# Fitting a minibinder to 7,8-dihydroneopterin aldolase

The binder covers two helices and their adjoining loops on bacterial 7,8-dihydroneopterin aldolase. This surface offers a nonpolar patch of alanine, leucine, methionine and phenylalanine, along with arginines and acidic residues. The structures and binding effects described here are all computed, and none has been measured.

Target sequence: MKGTILLEGLEIECIVGIHPHERSEPQKLFVDVELDRDFDAAQATEDVEHTVDYVDLAQALTDLAVRGRFRLIETFAERAAEMIIETFRADRVGLEVKKPAAVPRARWAAVKVERFA

Starting binder, 71 residues: SEEEERRLLRELKSTLRKAERLIKEGGDKKKVKKILRDLMADVIFFVAFAKDPKEGAEVYHKAKKLLYKLN

This is the structural model for those sequences.
Amino acid sequence: MKGTILLEGLEIECIVGIHPHERSEPQKLFVDVELDRDFDAAQATEDVEHTVDYVDLAQALTDLAVRGRFRLIETFAERAAEMIIETFRADRVGLEVKKPAAVPRARWAAVKVERFA
Amino acid sequence: SEEEERRLLRELKSTLRKAERLIKEGGDKKKVKKILRDLMADVIFFVAFAKDPKEGAEVYHKAKKLLYKLN
């Protein structure tokens, strides 16, 4: 059985951006994830190895963003998608990353990426 | 570089074996859990940037399995 796992509105506090003040002052990113996967193996075993743990996914995204100190949210989104495909064994991942206060008069700037296995 | 990537992978695997040894020797569960969580974070970063991430992903899953058994 194919299914989509959603993690929506994940808040990550991290260093992100190219401007000097952004290199020392943490900002909040908001991340939405869509992860397509075949659930048949997880159903057969109820083994953590064959399913996606929402907590682990959130922690992995947080770890990547915090350690990466990315200059561009595009780079974070691309690296995160690659990591999810490989580590969480997804058939497809969709990511949206919102950076509030990135542009004057805009509530946020955002990127969406999609990767297939 | 590919040489640096292979070196980093060897270090990740060595940390996993250290955790396995500490478990076998009846080591402090709190200390071992921290080692495994830190290892999983290190592997996530490795996998995100590696040209060949598969062995890193295997280390992640092994560490996660050990961590669950300690809980």
């Amino acid at each position: 059985m194919k299914g989509t796992i959603l993690l929506e509105g994940l808040e990550i506090e991290c260093i992100v951006g190219i401007h000097p003040h952004e290199r020392s002052e943490p900002q909040k990113l908001f991340v939405d994830v869509e992860l397509d996967r075949d659930f048949d193996a997880a159903q057969a075993t109820e083994d953590v190895e064959h399913t996606v743990d929402y907590v682990d996914l959130a922690q992995a995204l947080t770890d990547l963003a915090v350690r990466g100190r990315f200059r561009l949210i595009e780079t974070f989104a691309e690296r995160a998608a690659e990591m999810i495909i490989e580590t969480f064994r997804a058939d497809r991942v969709g990511l949206e990353v919102k950076k509030p206060a990135a542009v004057p008069r805009a509530r946020w700037a955002a990127v969406k990426v999609e990767r297939f296995a | 570089s590919e040489e640096e990537e292979r070196r980093l992978l060897r270090e990740l695997k060595s940390t996993l074996r250290k955790a396995e040894r500490l478990i076998k020797e009846g080591g402090d569960k709190k200390k071992v859990k921290k080692i495994l969580r830190d290892l999983m974070a290190d592997v996530i970063f490795f996998v995100a940037f590696a040209k060949d991430p598969k062995e890193g992903a295997e280390v992640y899953h092994k560490a996660k399995k050990l961590l669950y058994k300690l809980n």

The binder's second helix lays I44, F45, V47, A48 and F49 over the patch, which comprises target A60, L64, F70 and M83. Its third helix reaches target D56, E86 and T87. Each mutant is made from, and compared with, the best design so far, called the template. Changes always refer to binder residues.

## 1. V47I

V47, in the second helix, rests against target M83 and E86. Isoleucine here is predicted to be helpful, and the mutant becomes the template. I47 keeps the same partners, so its extra carbon probably fills the space a little more completely.

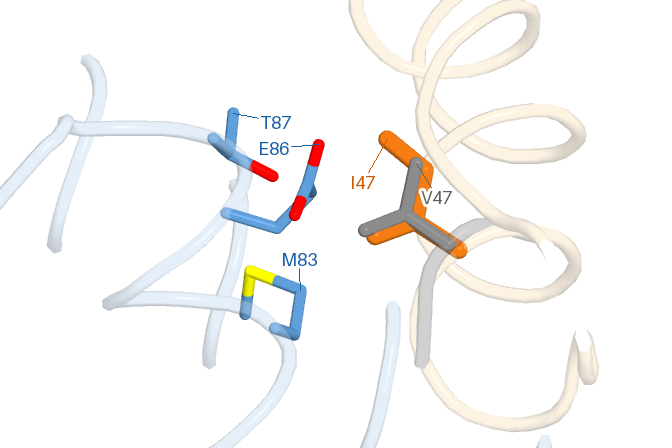
V47I, with the old side chain in gray, the new one in orange, and target M83, E86 and T87 in blue. Here and below, any dashes link polar atoms that lie close in one sampled model; some don't hold up in repeat predictions, and the text doesn't count them.

## 2. I47L

This change moves the branch point of the side chain lying on target M83 and E86. Computed binding goes down sharply. L47 only grazes target M83 and T87, and loses E86. Since the two residues are isomers, shape is the likely cause: branching next to the backbone seems to put bulk where this surface can use it.

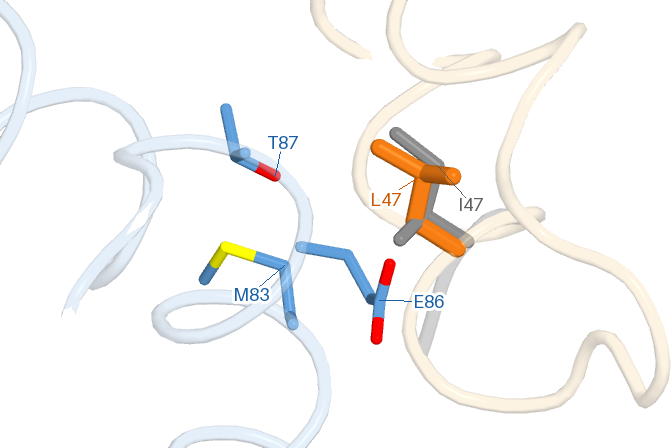
I47L beside target M83, E86 and T87.

## 3. A48I

A48, also in the second helix, sits against target L64 and R79. With isoleucine there, the design is much less likely to bind, by the model. No reliable bound arrangement emerges, which suggests that the space holding alanine's methyl group cannot take more.

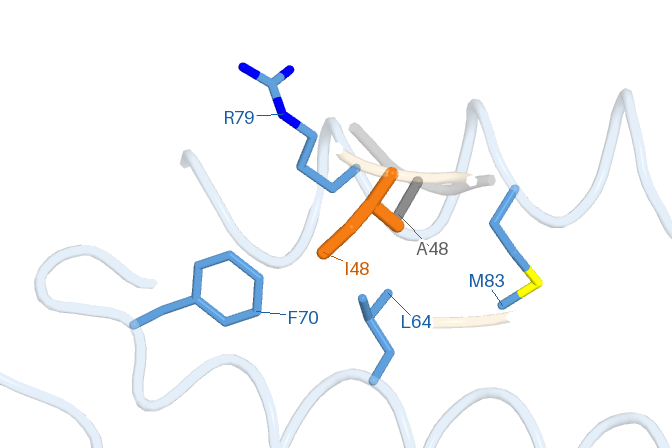
A48I among target L64, F70, R79 and M83.

## 4. I47L and K54Y

Leucine again replaces I47, the partner of target M83 and E86, while tyrosine replaces third-helix K54, which just brushes E86. The pair is computed to be strongly unfavorable. L47 skims target M83 and T87, and Y54 finds no lasting partner. I47L alone produced a large loss, so it could explain this one without any contribution from K54Y.

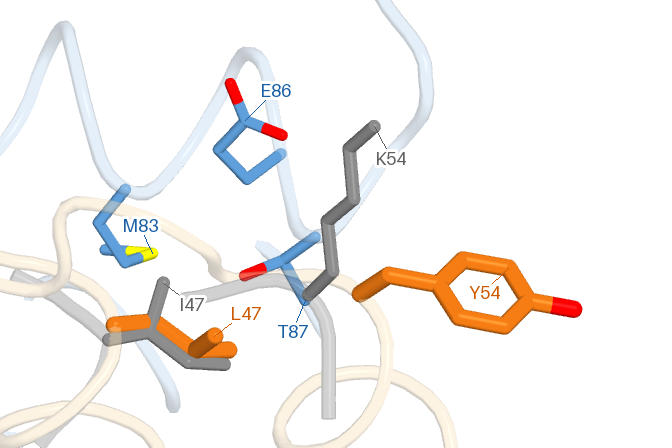
I47L and K54Y with target M83, E86 and T87.

## 5. A48H

A polar ring takes the place of the methyl group facing target L64 and R79. This mutant is far inferior by the score. The model cannot place it on the target with confidence. Histidine and isoleucine differ chemically but both exceed alanine in size, pointing to crowding.

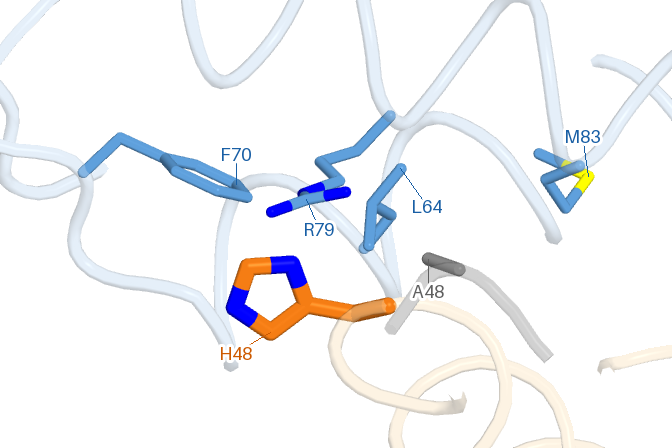
A48H among target L64, F70, R79 and M83.

## 6. D42E

D42, in the second helix, forms a salt bridge with target R67. Lengthening it to glutamate is predicted to be harmless but no gain, and the template keeps D42. E42 makes only slight contact with R67, so the bridge appears to contribute little.

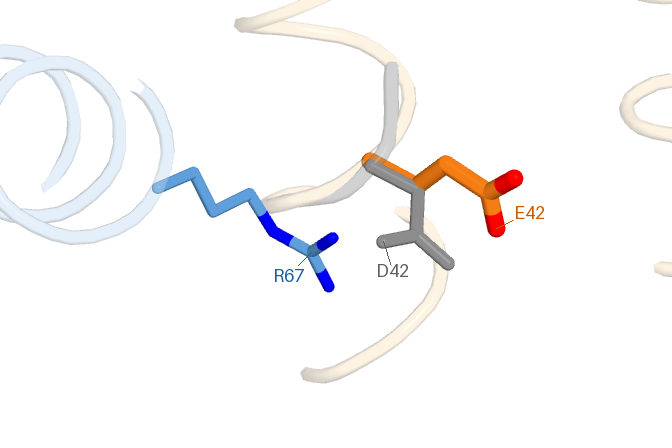
D42E near target R67.

## 7. D42R and I44V

One change reverses the charge facing target R67; the other shortens second-helix I44, which lies against target A60, L64 and M83. Computed binding stays about level, and neither is kept. R42 hardly meets R67, while V44 retains isoleucine's partners. Unless the effects cancel, both the negative charge at 42 and the extra carbon at 44 seem dispensable.

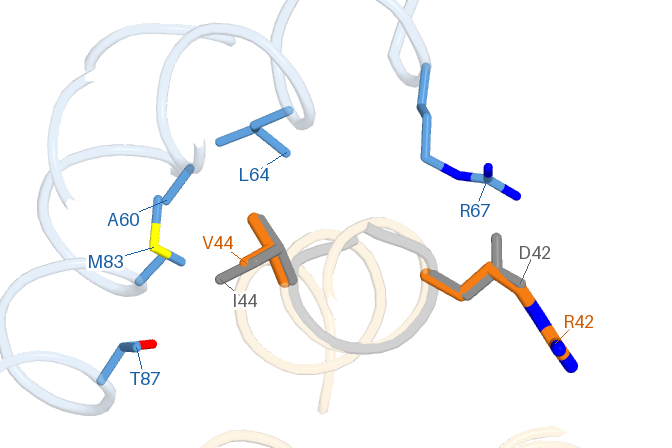
D42R and I44V with target A60, L64, R67, M83 and T87.

## 8. R37S and A48L

In the second helix, R37 has no stable target contact, whereas A48 meets target L64 and R79. Together the changes are predicted to be very harmful. The complex is too uncertain for contacts to be read. Crowding at 48 would fit the earlier mutants, although a role for R37S cannot be excluded.

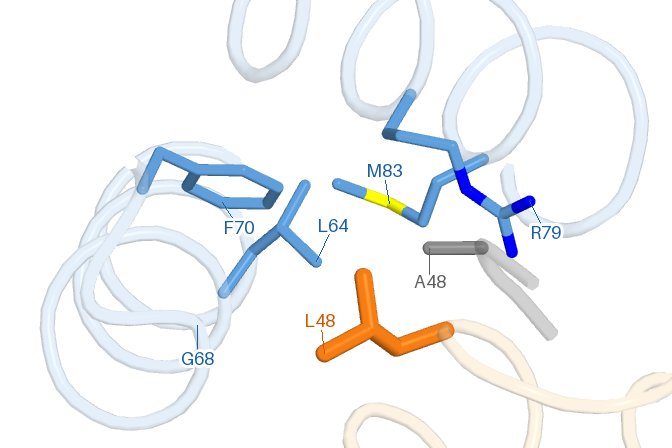
A48L with target L64, G68, F70, R79 and M83.

## 9. A48L and F49M

Leucine replaces A48, next to target L64 and R79, and methionine replaces F49, whose ring lies against target F70 and R79. By the model, binding becomes far less likely. Again no dependable placement is found. Extra bulk at 48 is a plausible cause, so the value of the F49 ring remains unresolved.

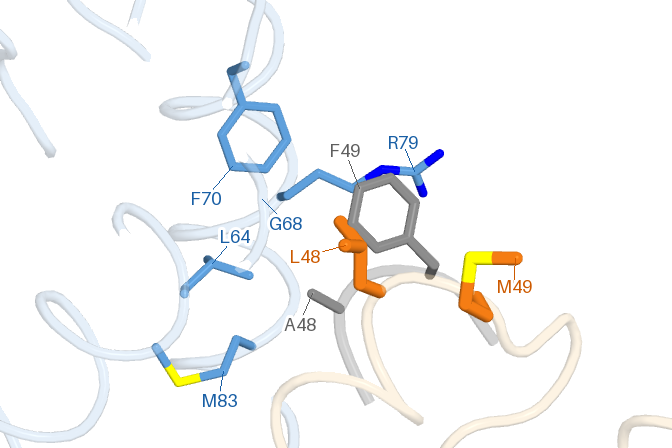
A48L and F49M with target L64, G68, F70, R79 and M83.

## 10. D38E and F45M

Both sites are in the second helix: D38 has no steady partner, and F45 leans on target R67 and G68. The mutant is superior by the score and becomes the template, with V47I retained. E38 forms a salt bridge with target R67, and M45 settles against target L64 and R67. The longer acid probably reaches the arginine more easily, and flexible methionine may follow the surface better than a rigid ring. Either or both could supply the gain.

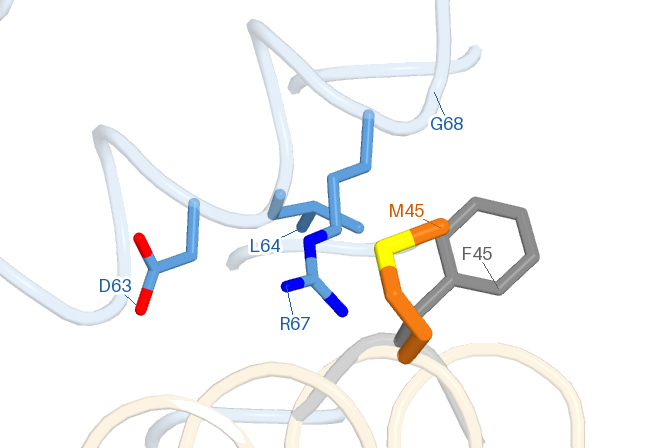
F45M with target D63, L64, R67 and G68.

## 11. E38P and Y60H

E38 pairs with target R67, and Y60, in the third helix, covers target T87. Computed binding goes down. P38 scarcely reaches R67. H60 stays on T87, but binder H61 loses its hydrogen bond to that residue's backbone, while binder A48 gains contact with target M83. The lost polar contacts may be responsible, as may proline's tendency to disrupt helices; the two changes cannot be separated.

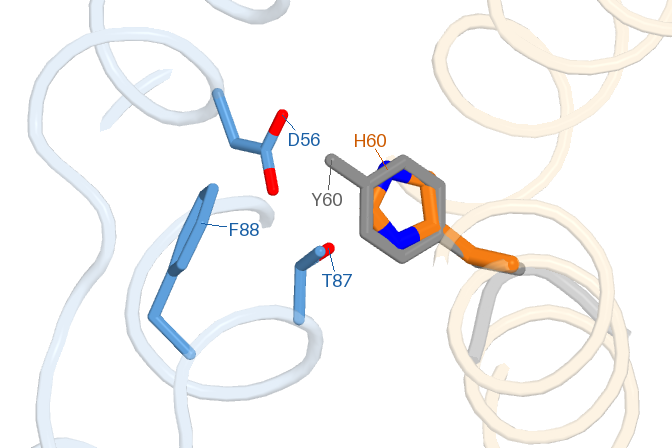
Y60H with target D56, T87 and F88.

## 12. H61N and N71Q

Third-helix H61 hydrogen-bonds to the backbone of target T87, and N71, at the binder's tail, has no regular contact. The pair is computed to be about neutral and is not carried forward. N61 only brushes T87 and Q71 stays unengaged, suggesting that this hydrogen bond is not essential.

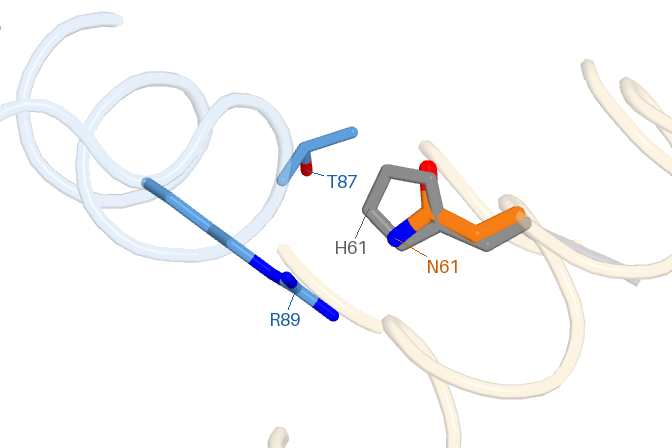
H61N near target T87 and R89.

## 13. K64A

K64, in the third helix, makes a salt bridge with target D56. Trimming it to alanine is predicted to be harmless, though the template stays as it is. A64 has little contact with D56, but binder Y60, H61 and K65 pick up contacts with target F88, R89 and E49, respectively. These may compensate, or the bridge may be worth little, as is common for charges exposed to water.

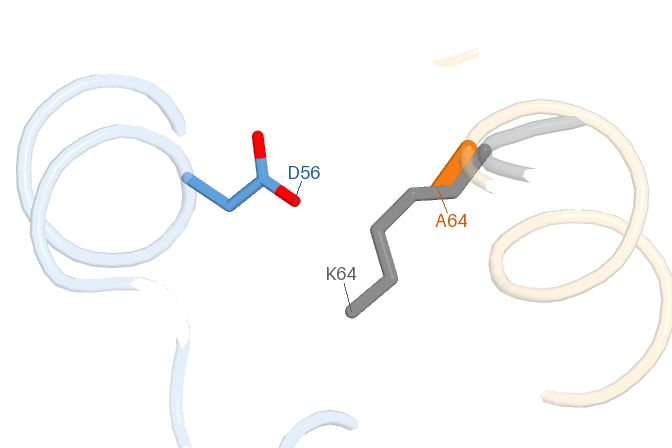
K64A near target D56.

## 14. I44Y and I47F

Aromatic rings replace I44, which touches target A60 and M83, and I47, which touches target M83 and E86. The result is far inferior by the score. Both rings keep those partners, with Y44 adding target D63 and F47 adding target E82 and T87. New contacts also arise at binder A41, P53 and H61. However, binder E38 loses its bridge to target R67, A41 leaves target D63, and M45 leaves target L64. The rings probably push the helix out of its seat, so touching more residues need not mean fitting better.

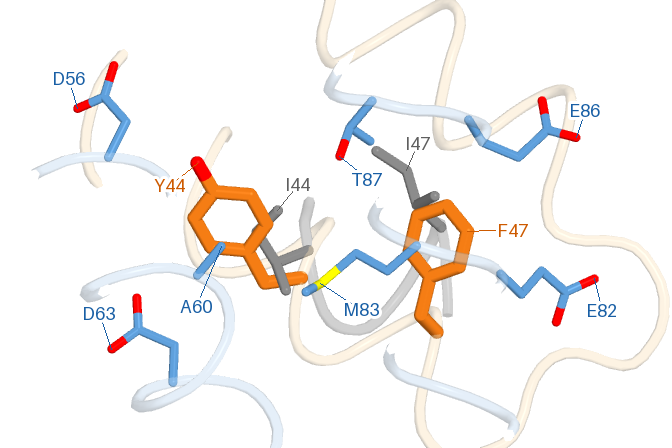
I44Y and I47F with target D56, A60, D63, E82, M83, E86 and T87.

## 15. K34R

K34 lies in the second helix without a consistent target partner. With arginine, the design is about as likely to bind, by the model, and K34 stays. R34 also finds no partner, which probably explains the lack of effect.

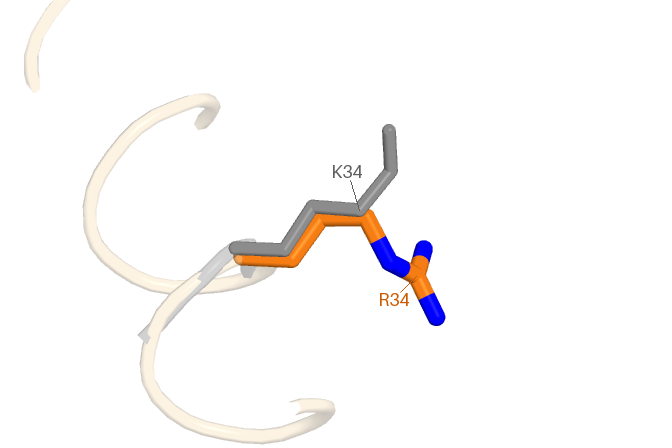
K34R, with no target residue close enough to be drawn.

## 16. A57E

A57, in the third helix, sits against target E86. Glutamate here is computed to be unfavorable. E57 still contacts E86 and gains a salt bridge with target R89, but it brings two negative charges close together. That repulsion likely outweighs the new bridge.

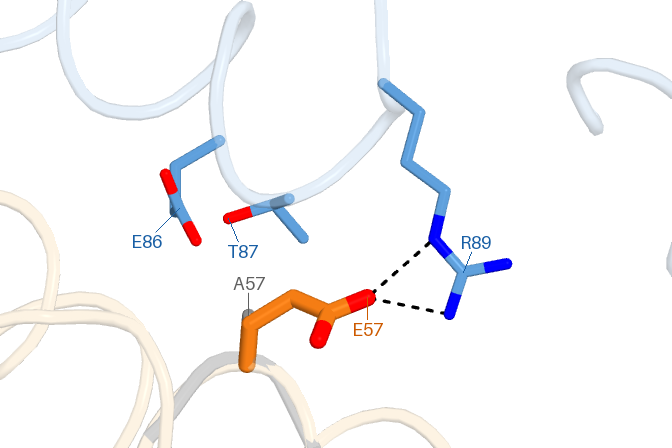
A57E with target E86, T87 and R89.

## 17. N71Q

The terminal N71, which has no lasting hold on the target, is now changed alone. Computed binding is essentially unchanged, and the template keeps N71. Q71 remains unengaged. This makes it unlikely that N71Q masked a cost of H61N in mutant 12.

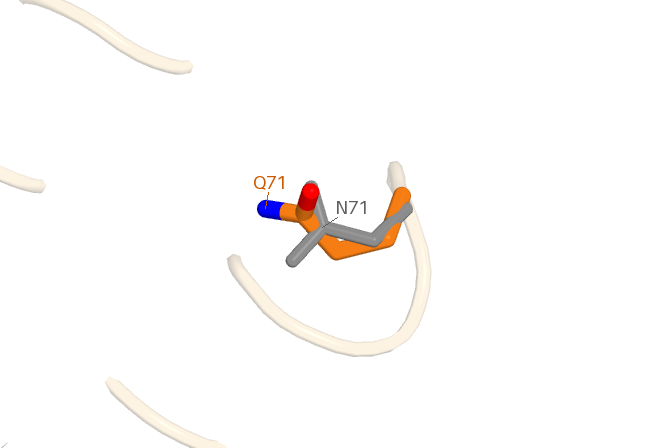
N71Q, with no target residue near enough to be shown.

## What this target wants from a binder

The best design is mutant 10, carrying D38E, F45M and V47I. By the model, it is far more likely to bind than the starting design, and its interface is predicted with confidence.

Final sequence: SEEEERRLLRELKSTLRKAERLIKEGGDKKKVKKILRELMADVIMFIAFAKDPKEGAEVYHKAKKLLYKLN

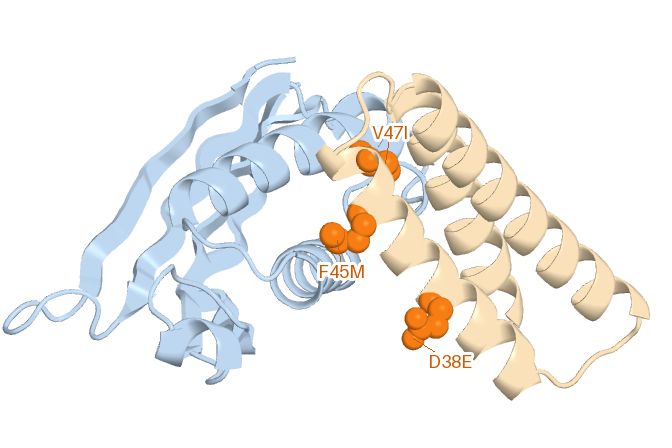
The final complex, with the target in pale blue, the binder in pale orange, and side chains that differ from the start as orange spheres.

The predictions favor a closely fitted nonpolar face on the binder's second helix. Position 47 does best with isoleucine against target M83 and E86, ahead of valine and well ahead of leucine. Position 48 favors small alanine against target L64. Position 44 suits isoleucine and appears to tolerate valine. Methionine at 45 and glutamate at 38 are favored as a pair around target R67. F49 covers target F70 and R79, though its contribution was never isolated.

On the third helix, alanine is preferred to glutamate at 57, and Y60 lies over target T87. The polar contacts of binder D42, H61 and K64 each appear replaceable, and conservative changes at 34 and 71 make little difference.

The predictions argue against enlarging A48, putting leucine at 47, or placing an acid at 57 beside target E86. They also disfavor two combinations: aromatic rings at both 44 and 47, and proline at 38 with histidine at 60.